User: The target is the branched-chain amino acid ABC transporter substrate-binding protein from Enterobacterales.

Target sequence: MSIEDLNKIDLITVTCEDIVPPQVILVITDHLQWSEYTNDHLYQLQEKINKYIEFVESGEMLEKYPDAFGKEIMFKIYFKYSIPHECIEFINRVREILLSIKIQLTYEEKHITD

Starting binder: NLKERRRRRILRKLRRFLRRLIEVISKEFGIDKKEVEREFKELEKYMEENVRSKEDIVGFLGYVALSIEDKFDVEFSDVLEKGGINVNVLFN

Modelled complex:
């Protein structure tokens, strides 16, 4: 499910709005609680991000979504739970790496209650 | 005014989208339709409170994805696939 399923893109959107910069947004959903196993959780997130990079760089994204050609690429992570400091630092490091290959990274906490 | 008309158009599209998700989840995943409708009432409330413009659509879709996975233990991508749902029409 979500970040536990490395073989799926959780959601991909290709915008066609003329007045907004056209974008391809690849969404990661992270439904896991942050616990004493923060490092294991960050590793899962890293592996999921790596699969998203492969989807983009292998050419598979353009094969499946030809309308993505020439558009800005953004990864966006939606967290069910509030993220710890360690995750913020992880995201900051990954954001720099992704920017070097012209991929933007953002995140948002959704605070969905049980 | 123009902003309010644009918002109402977005909300109509999202409401049709939510109704389609209810049908797909109940039909293709075998979950009681009234149970799905009950849980989706919270998604509709969230939509009306949080979606003001097209920039809010992706965030709403993320909320829906997390909620569906939490409430029904199904992957949002599988629901979209089985229903033949193209989310990109929501941005038109």

Reply: All structures and binding effects here are computed predictions that only experiments could confirm.

User: What do the binder mutations K54H and E69F do together?

Reply: Binder Lys54 has no lasting target contact, while Glu69 rests against target Met1 and hydrogen-bonds to Ser2 and Thr29. The design scores level with the start, which remains the running best. His54 stays unengaged, and Phe69 trades the hydrogen bonds for contact with target His31, perhaps an even exchange.

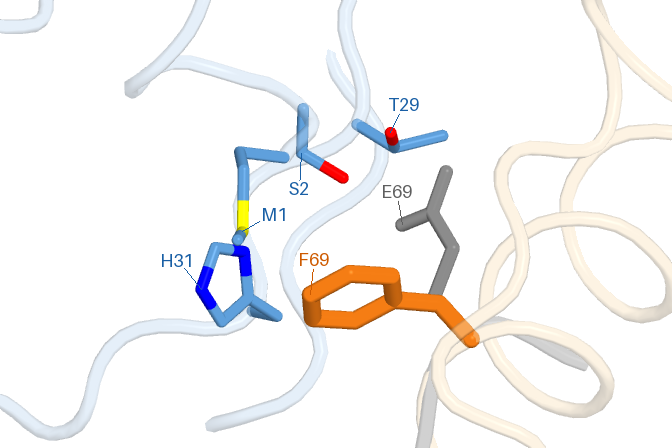
E69F, with the old side chain gray, the new one orange, and target Met1, Ser2, Thr29 and His31 blue. In every panel, a dashed line is a polar contact in that particular model; the text follows the consensus of the predictions, so the two can differ.

User: What about F17L with E75K?

Reply: Binder Phe17 makes no regular contact; Glu75, in a loop, touches target Met1 and Asp5 and salt-bridges to Lys8. The pair scores far below the start. Leu17 remains unengaged and Lys75 touches only target Asp5. Charge reversal may contribute, but this design cannot separate the mutations.

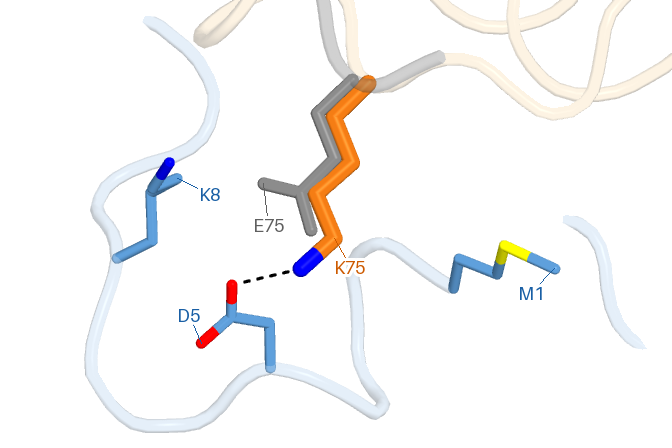
E75K beside target Met1, Asp5 and Lys8.

User: And F76Y?

Reply: Binder Phe76, in helix 4, leans on target Leu11. Tyrosine is computed to be strongly unfavorable, and no reliable complex emerges. Its hydroxyl may be poorly tolerated in a nonpolar spot.

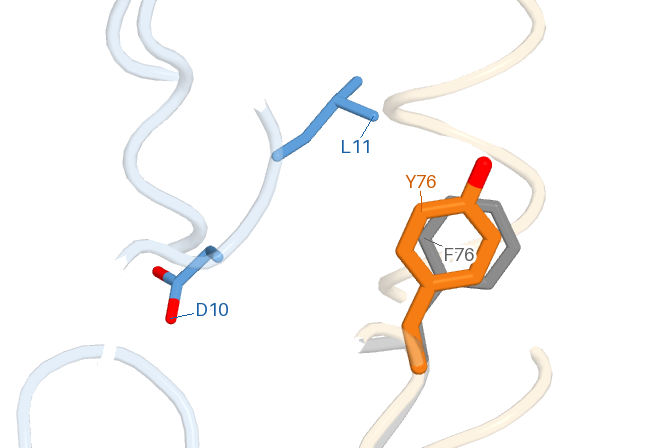
F76Y near target Asp10 and Leu11.

User: How does L66I fare?

Reply: Binder Leu66, in helix 3, nestles among target Thr29, His31, Tyr78, Lys80, Lys110 and Ile112. Isoleucine greatly underperforms in silico. The binder's placement becomes uncertain, suggesting that branching nearer the backbone fits this pocket poorly.

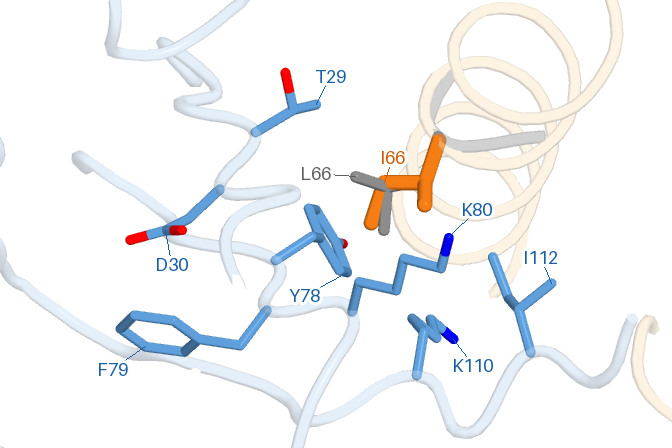
L66I among target Thr29, Tyr78, Lys80, Lys110 and Ile112.

User: And L66K?

Reply: Replacing the same pocket leucine with lysine scores far below the start. No dependable arrangement is predicted, plausibly because a positive charge would be buried beside target Lys80 and Lys110.

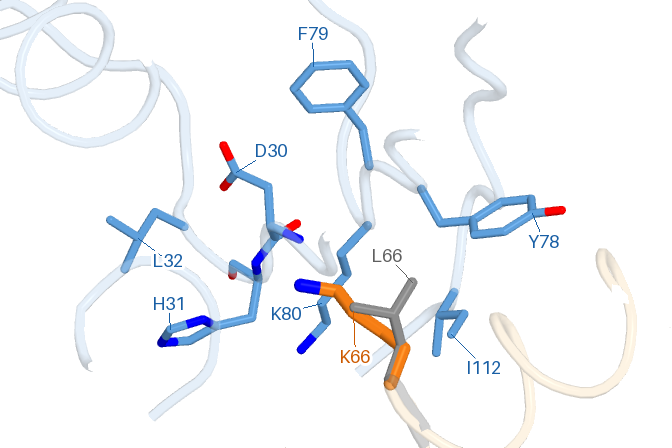
L66K overlaid on the earlier design's pose, with target His31, Tyr78, Lys80 and Ile112.

User: What does Y63W do?

Reply: Binder Tyr63, in helix 3, lies against target Lys110 and Ile112. The mutation is computed to be highly unfavorable. The docking is unresolved, and the larger ring may simply lack room.

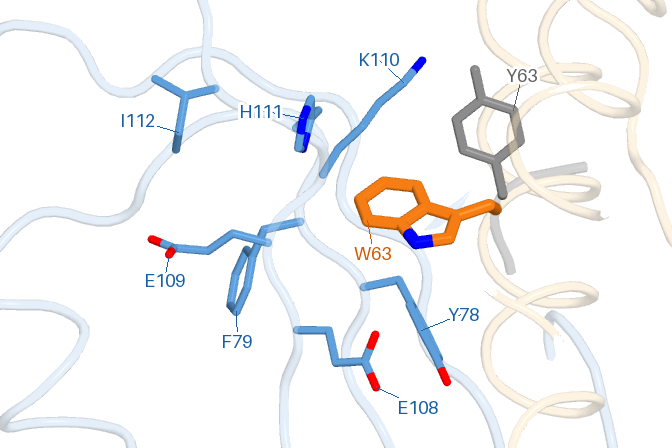
Y63W near target Tyr78, Lys110 and Ile112.

User: And S77W?

Reply: Binder Ser77, in helix 4, grazes target Lys8, Ile9 and Asp10. Tryptophan scores far below the start and yields no convincing complex. The gap there is probably too narrow for it.

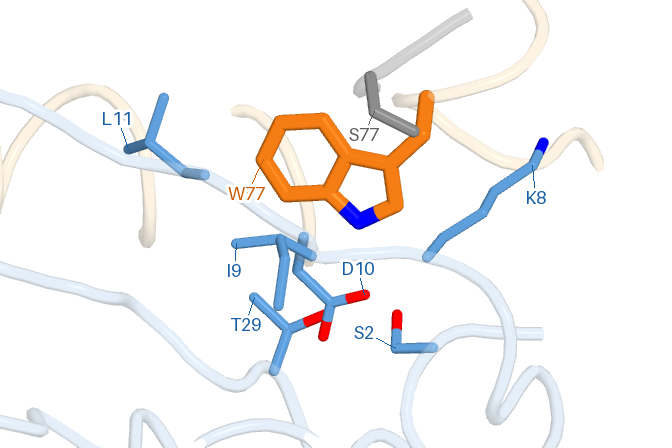
S77W beside target Lys8, Ile9, Asp10 and Leu11.

User: What happens with E69Q?

Reply: Binder Glu69, in helix 3, touches target Met1 and hydrogen-bonds to Ser2 and Thr29. Glutamine outperforms it in silico, and this design becomes the running best. Gln69 sits against target Met1 and His31, while binder Glu75 loses its salt bridge to target Lys8 and gains a hydrogen bond to the Ser2 backbone. Phenylalanine also removes the charge and reaches His31, so glutamine's advantage may be its polarity, though K54H clouds that comparison.

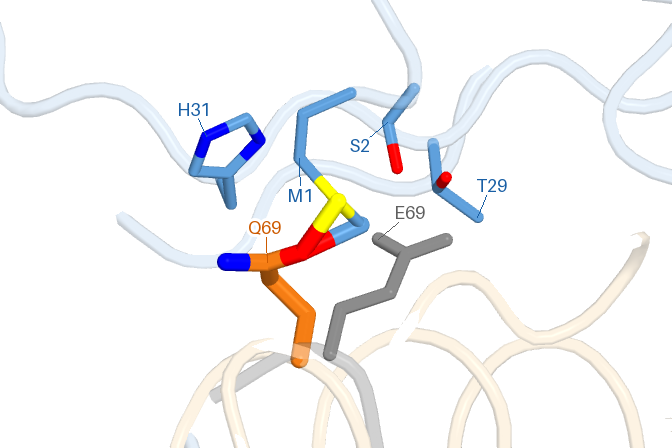
E69Q with target Met1, Ser2, Thr29 and His31.

User: With E69Q carried forward, what about S77G?

Reply: Binder Ser77 only brushes target Lys8, Ile9 and Asp10. Glycine scores below the running best, keeping just a faint contact with Asp10. Its flexibility may loosen helix 4.

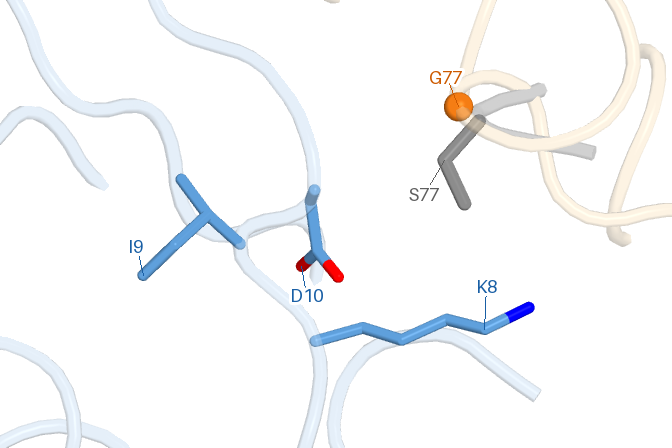
S77G beside target Lys8, Ile9 and Asp10.

User: And G62Y?

Reply: Binder Gly62, in helix 3, is just within reach of target Thr29 and Tyr78. Tyrosine underperforms by a wide margin in silico. There is no trustworthy placement, perhaps because the ring wedges the helix away from the target's strands.

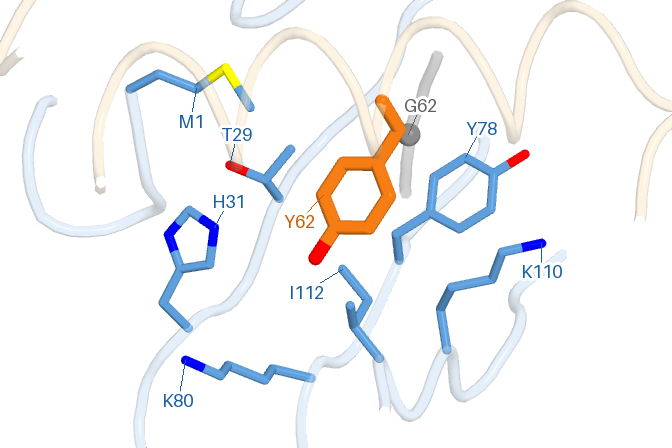
G62Y near target Thr29, His31 and Tyr78.

User: How does D70T compare?

Reply: Binder Asp70, in helix 3, forms a salt bridge with target Lys80. Threonine is computed to be favorable and joins E69Q in the running best. It hydrogen-bonds to target Lys80 and fits against both Lys80 and Asp114, while the backbone of binder Gly59 regains a hydrogen bond to target Lys110. A neutral hydroxyl may suit this patch of mixed charge better than an acid does.

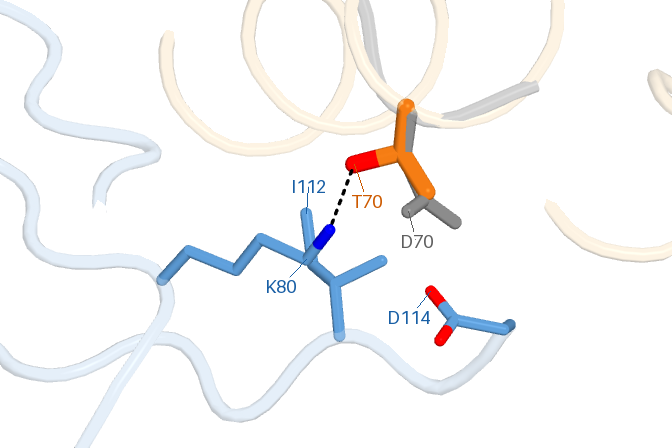
D70T with target Lys80, Ile112 and Asp114.

User: What about L66E with F91Q?

Reply: Binder Leu66 fills its pocket, and Phe91, in helix 5, covers target Thr13, Thr15 and Ile19. The design scores far below the running best, with no well-defined complex. Both mutations make nonpolar contacts polar, so either could be responsible.

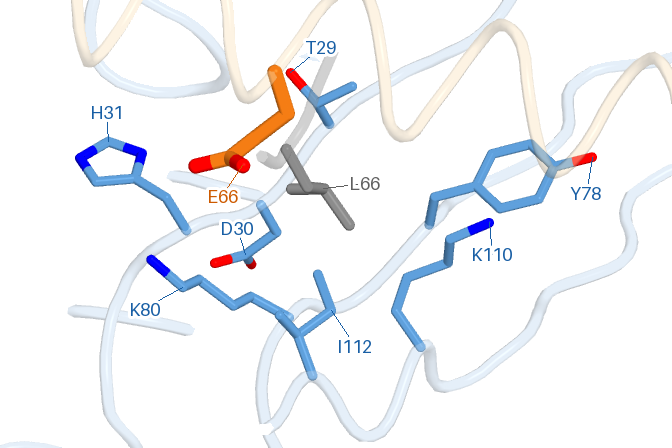
L66E among target Thr29, His31, Tyr78, Lys80 and Ile112.

User: And G59Q?

Reply: Binder Gly59, in helix 3, hydrogen-bonds through its backbone to target Tyr78 and Lys110. Glutamine is computed to be very unfavorable. It touches Lys110, but both bonds disappear, and binder Val58 and Tyr63 lose contact with target Tyr78 and Lys110, respectively. The added side chain probably prevents a close approach.

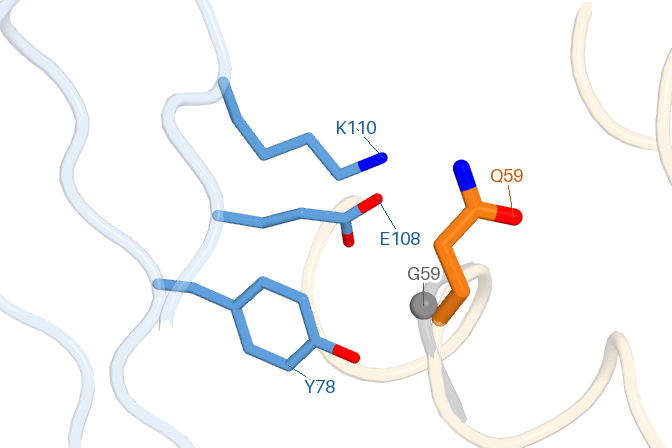
G59Q beside target Tyr78, Glu108 and Lys110.

User: What does E75K do alone?

Reply: Binder Glu75 now touches target Met1, hydrogen-bonds to the Ser2 backbone and sits near Asp10. Lysine underperforms the running best in silico. It keeps the Met1 contact and salt-bridges to target Asp5, but loses the hydrogen bond and approaches the like-charged Lys8. Those costs apparently outweigh the new bridge.

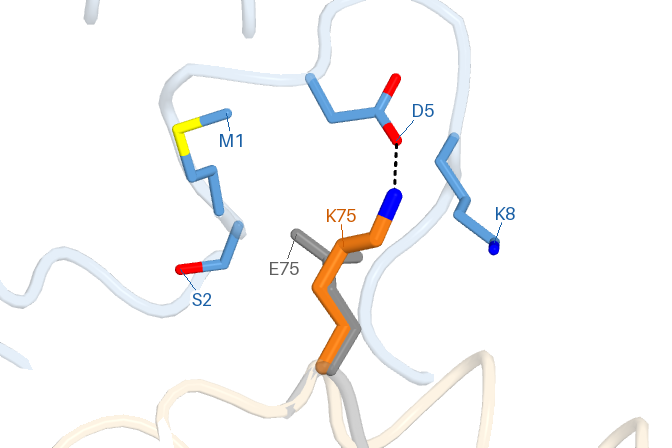
E75K with target Met1, Ser2, Asp5 and Lys8.

User: And E42Y?

Reply: Binder Glu42, in helix 2, skims target Thr113. The design scores about even with the running best, and the mutation is not kept. Tyr42 finds no lasting partner, suggesting a peripheral position.

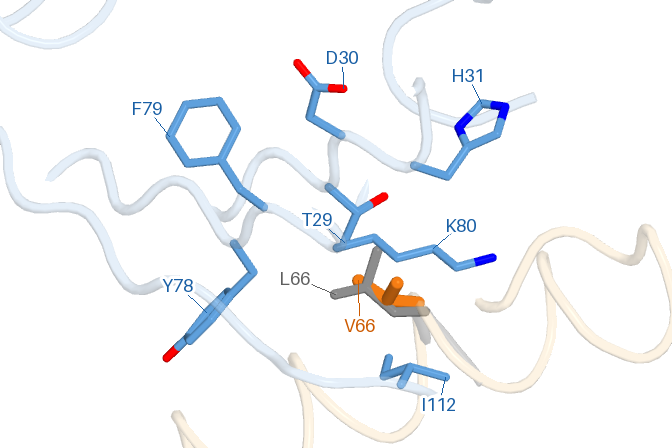
E42Y near target Thr113.

User: How about G62A with F91Y?

Reply: Binder Gly62 scarcely reaches target Thr29 and Tyr78, while Phe91 covers target Thr13, Thr15 and Ile19. The pair scores above the running best, and both mutations are carried forward. Ala62 presses against target Tyr78, Tyr91 retains target Thr13 and Ile19, and binder Glu55 also reaches Ile19, although binder Gly59 loses its backbone hydrogen bonds. A methyl at 62 may fill a gap too small for a ring, but neither mutation can be credited alone.

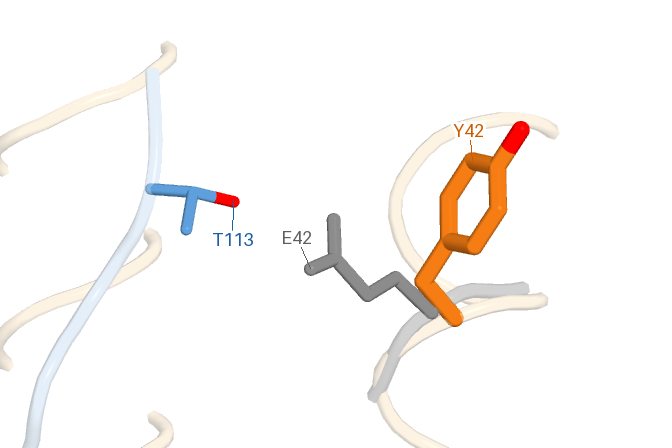
E42Y and target Thr113.



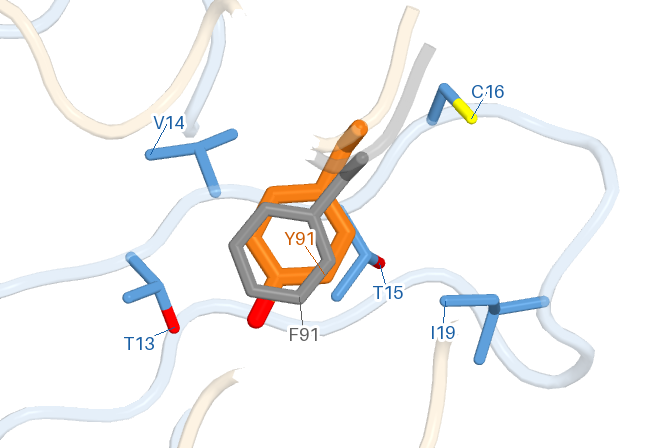
F91Y beside target Thr13, Thr15 and Ile19.

User: What about E75N with Y91H?

Reply: Binder Glu75 engages target Met1 and Ser2, and binder Tyr91 lies across target Thr13 and Ile19. The combination is computed to be unfavorable. Both new residues make only glancing contact, and binder Glu55 and Asn88 lose their packing against target Ile19 and Val14. Shorter reach at either position could explain it.

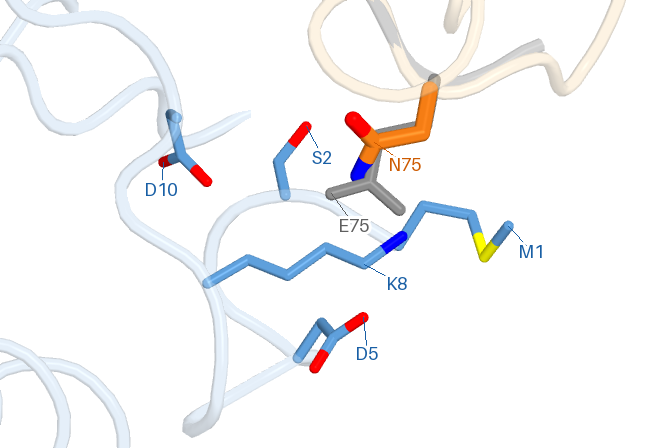
E75N with target Met1, Ser2, Lys8 and Asp10.

User: And G59E with L66A?

Reply: Binder Gly59 now lightly touches target Tyr78 and Lys110, and binder Leu66 still occupies its pocket. The design scores far below the running best. Glu59 salt-bridges to target Lys110 but nears the like-charged Glu108, while Ala66 reaches only target Ile112. An emptied pocket and crowding at 59 may both contribute.

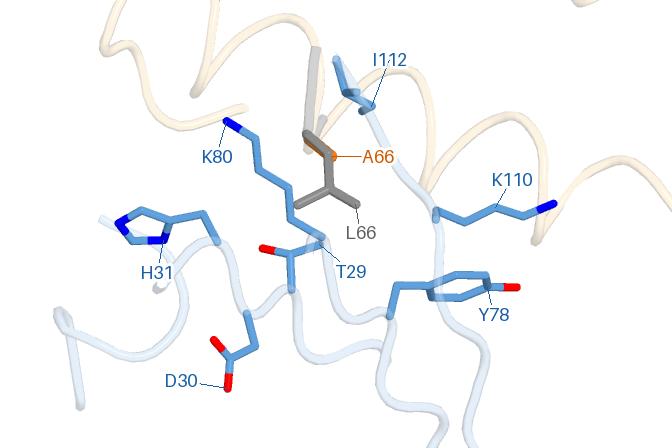
L66A among target Thr29, His31, Tyr78, Lys80 and Ile112.

User: Which design is best overall, and what does this target want?

Reply: The best carries G62A, E69Q, D70T and F91Y. It scores far above the start, with a confidently predicted interface.

Final binder: NLKERRRRRILRKLRRFLRRLIEVISKEFGIDKKEVEREFKELEKYMEENVRSKEDIVGFLAYVALSIQTKFDVEFSDVLEKGGINVNVLYN

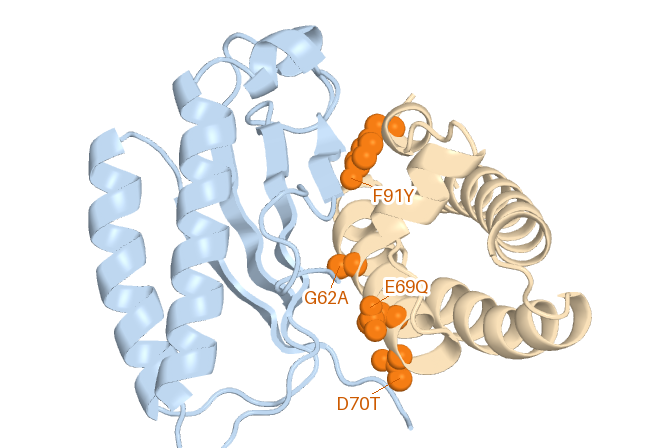
The final complex, with the target pale blue, the binder pale orange and side chains changed from the start as orange spheres.

The predictions favor binder helix 3 lying close against the target's strands, anchored by Leu66 among target Thr29, His31, Tyr78, Lys80, Lys110 and Ile112. Along that helix they favor glycine at 59, a small residue at 62, tyrosine at 63, and neutral, polar Gln69 and Thr70.

Elsewhere on the binder, they favor Glu75 by the target's amino terminus, Phe76 and Ser77 in helix 4, and phenylalanine or tyrosine at 91 over target Thr13 and Ile19. Binder Lys54, Lys71 and Asp78 add modelled salt bridges to target Asp18, Asp114 and Lys8, respectively, though their individual worth is untested.

The predictions argue against replacing Leu66, even conservatively, adding bulky side chains at 59, 62 or 77, enlarging the rings at 63 or 76, putting glycine at 77, or reversing the charge at 75.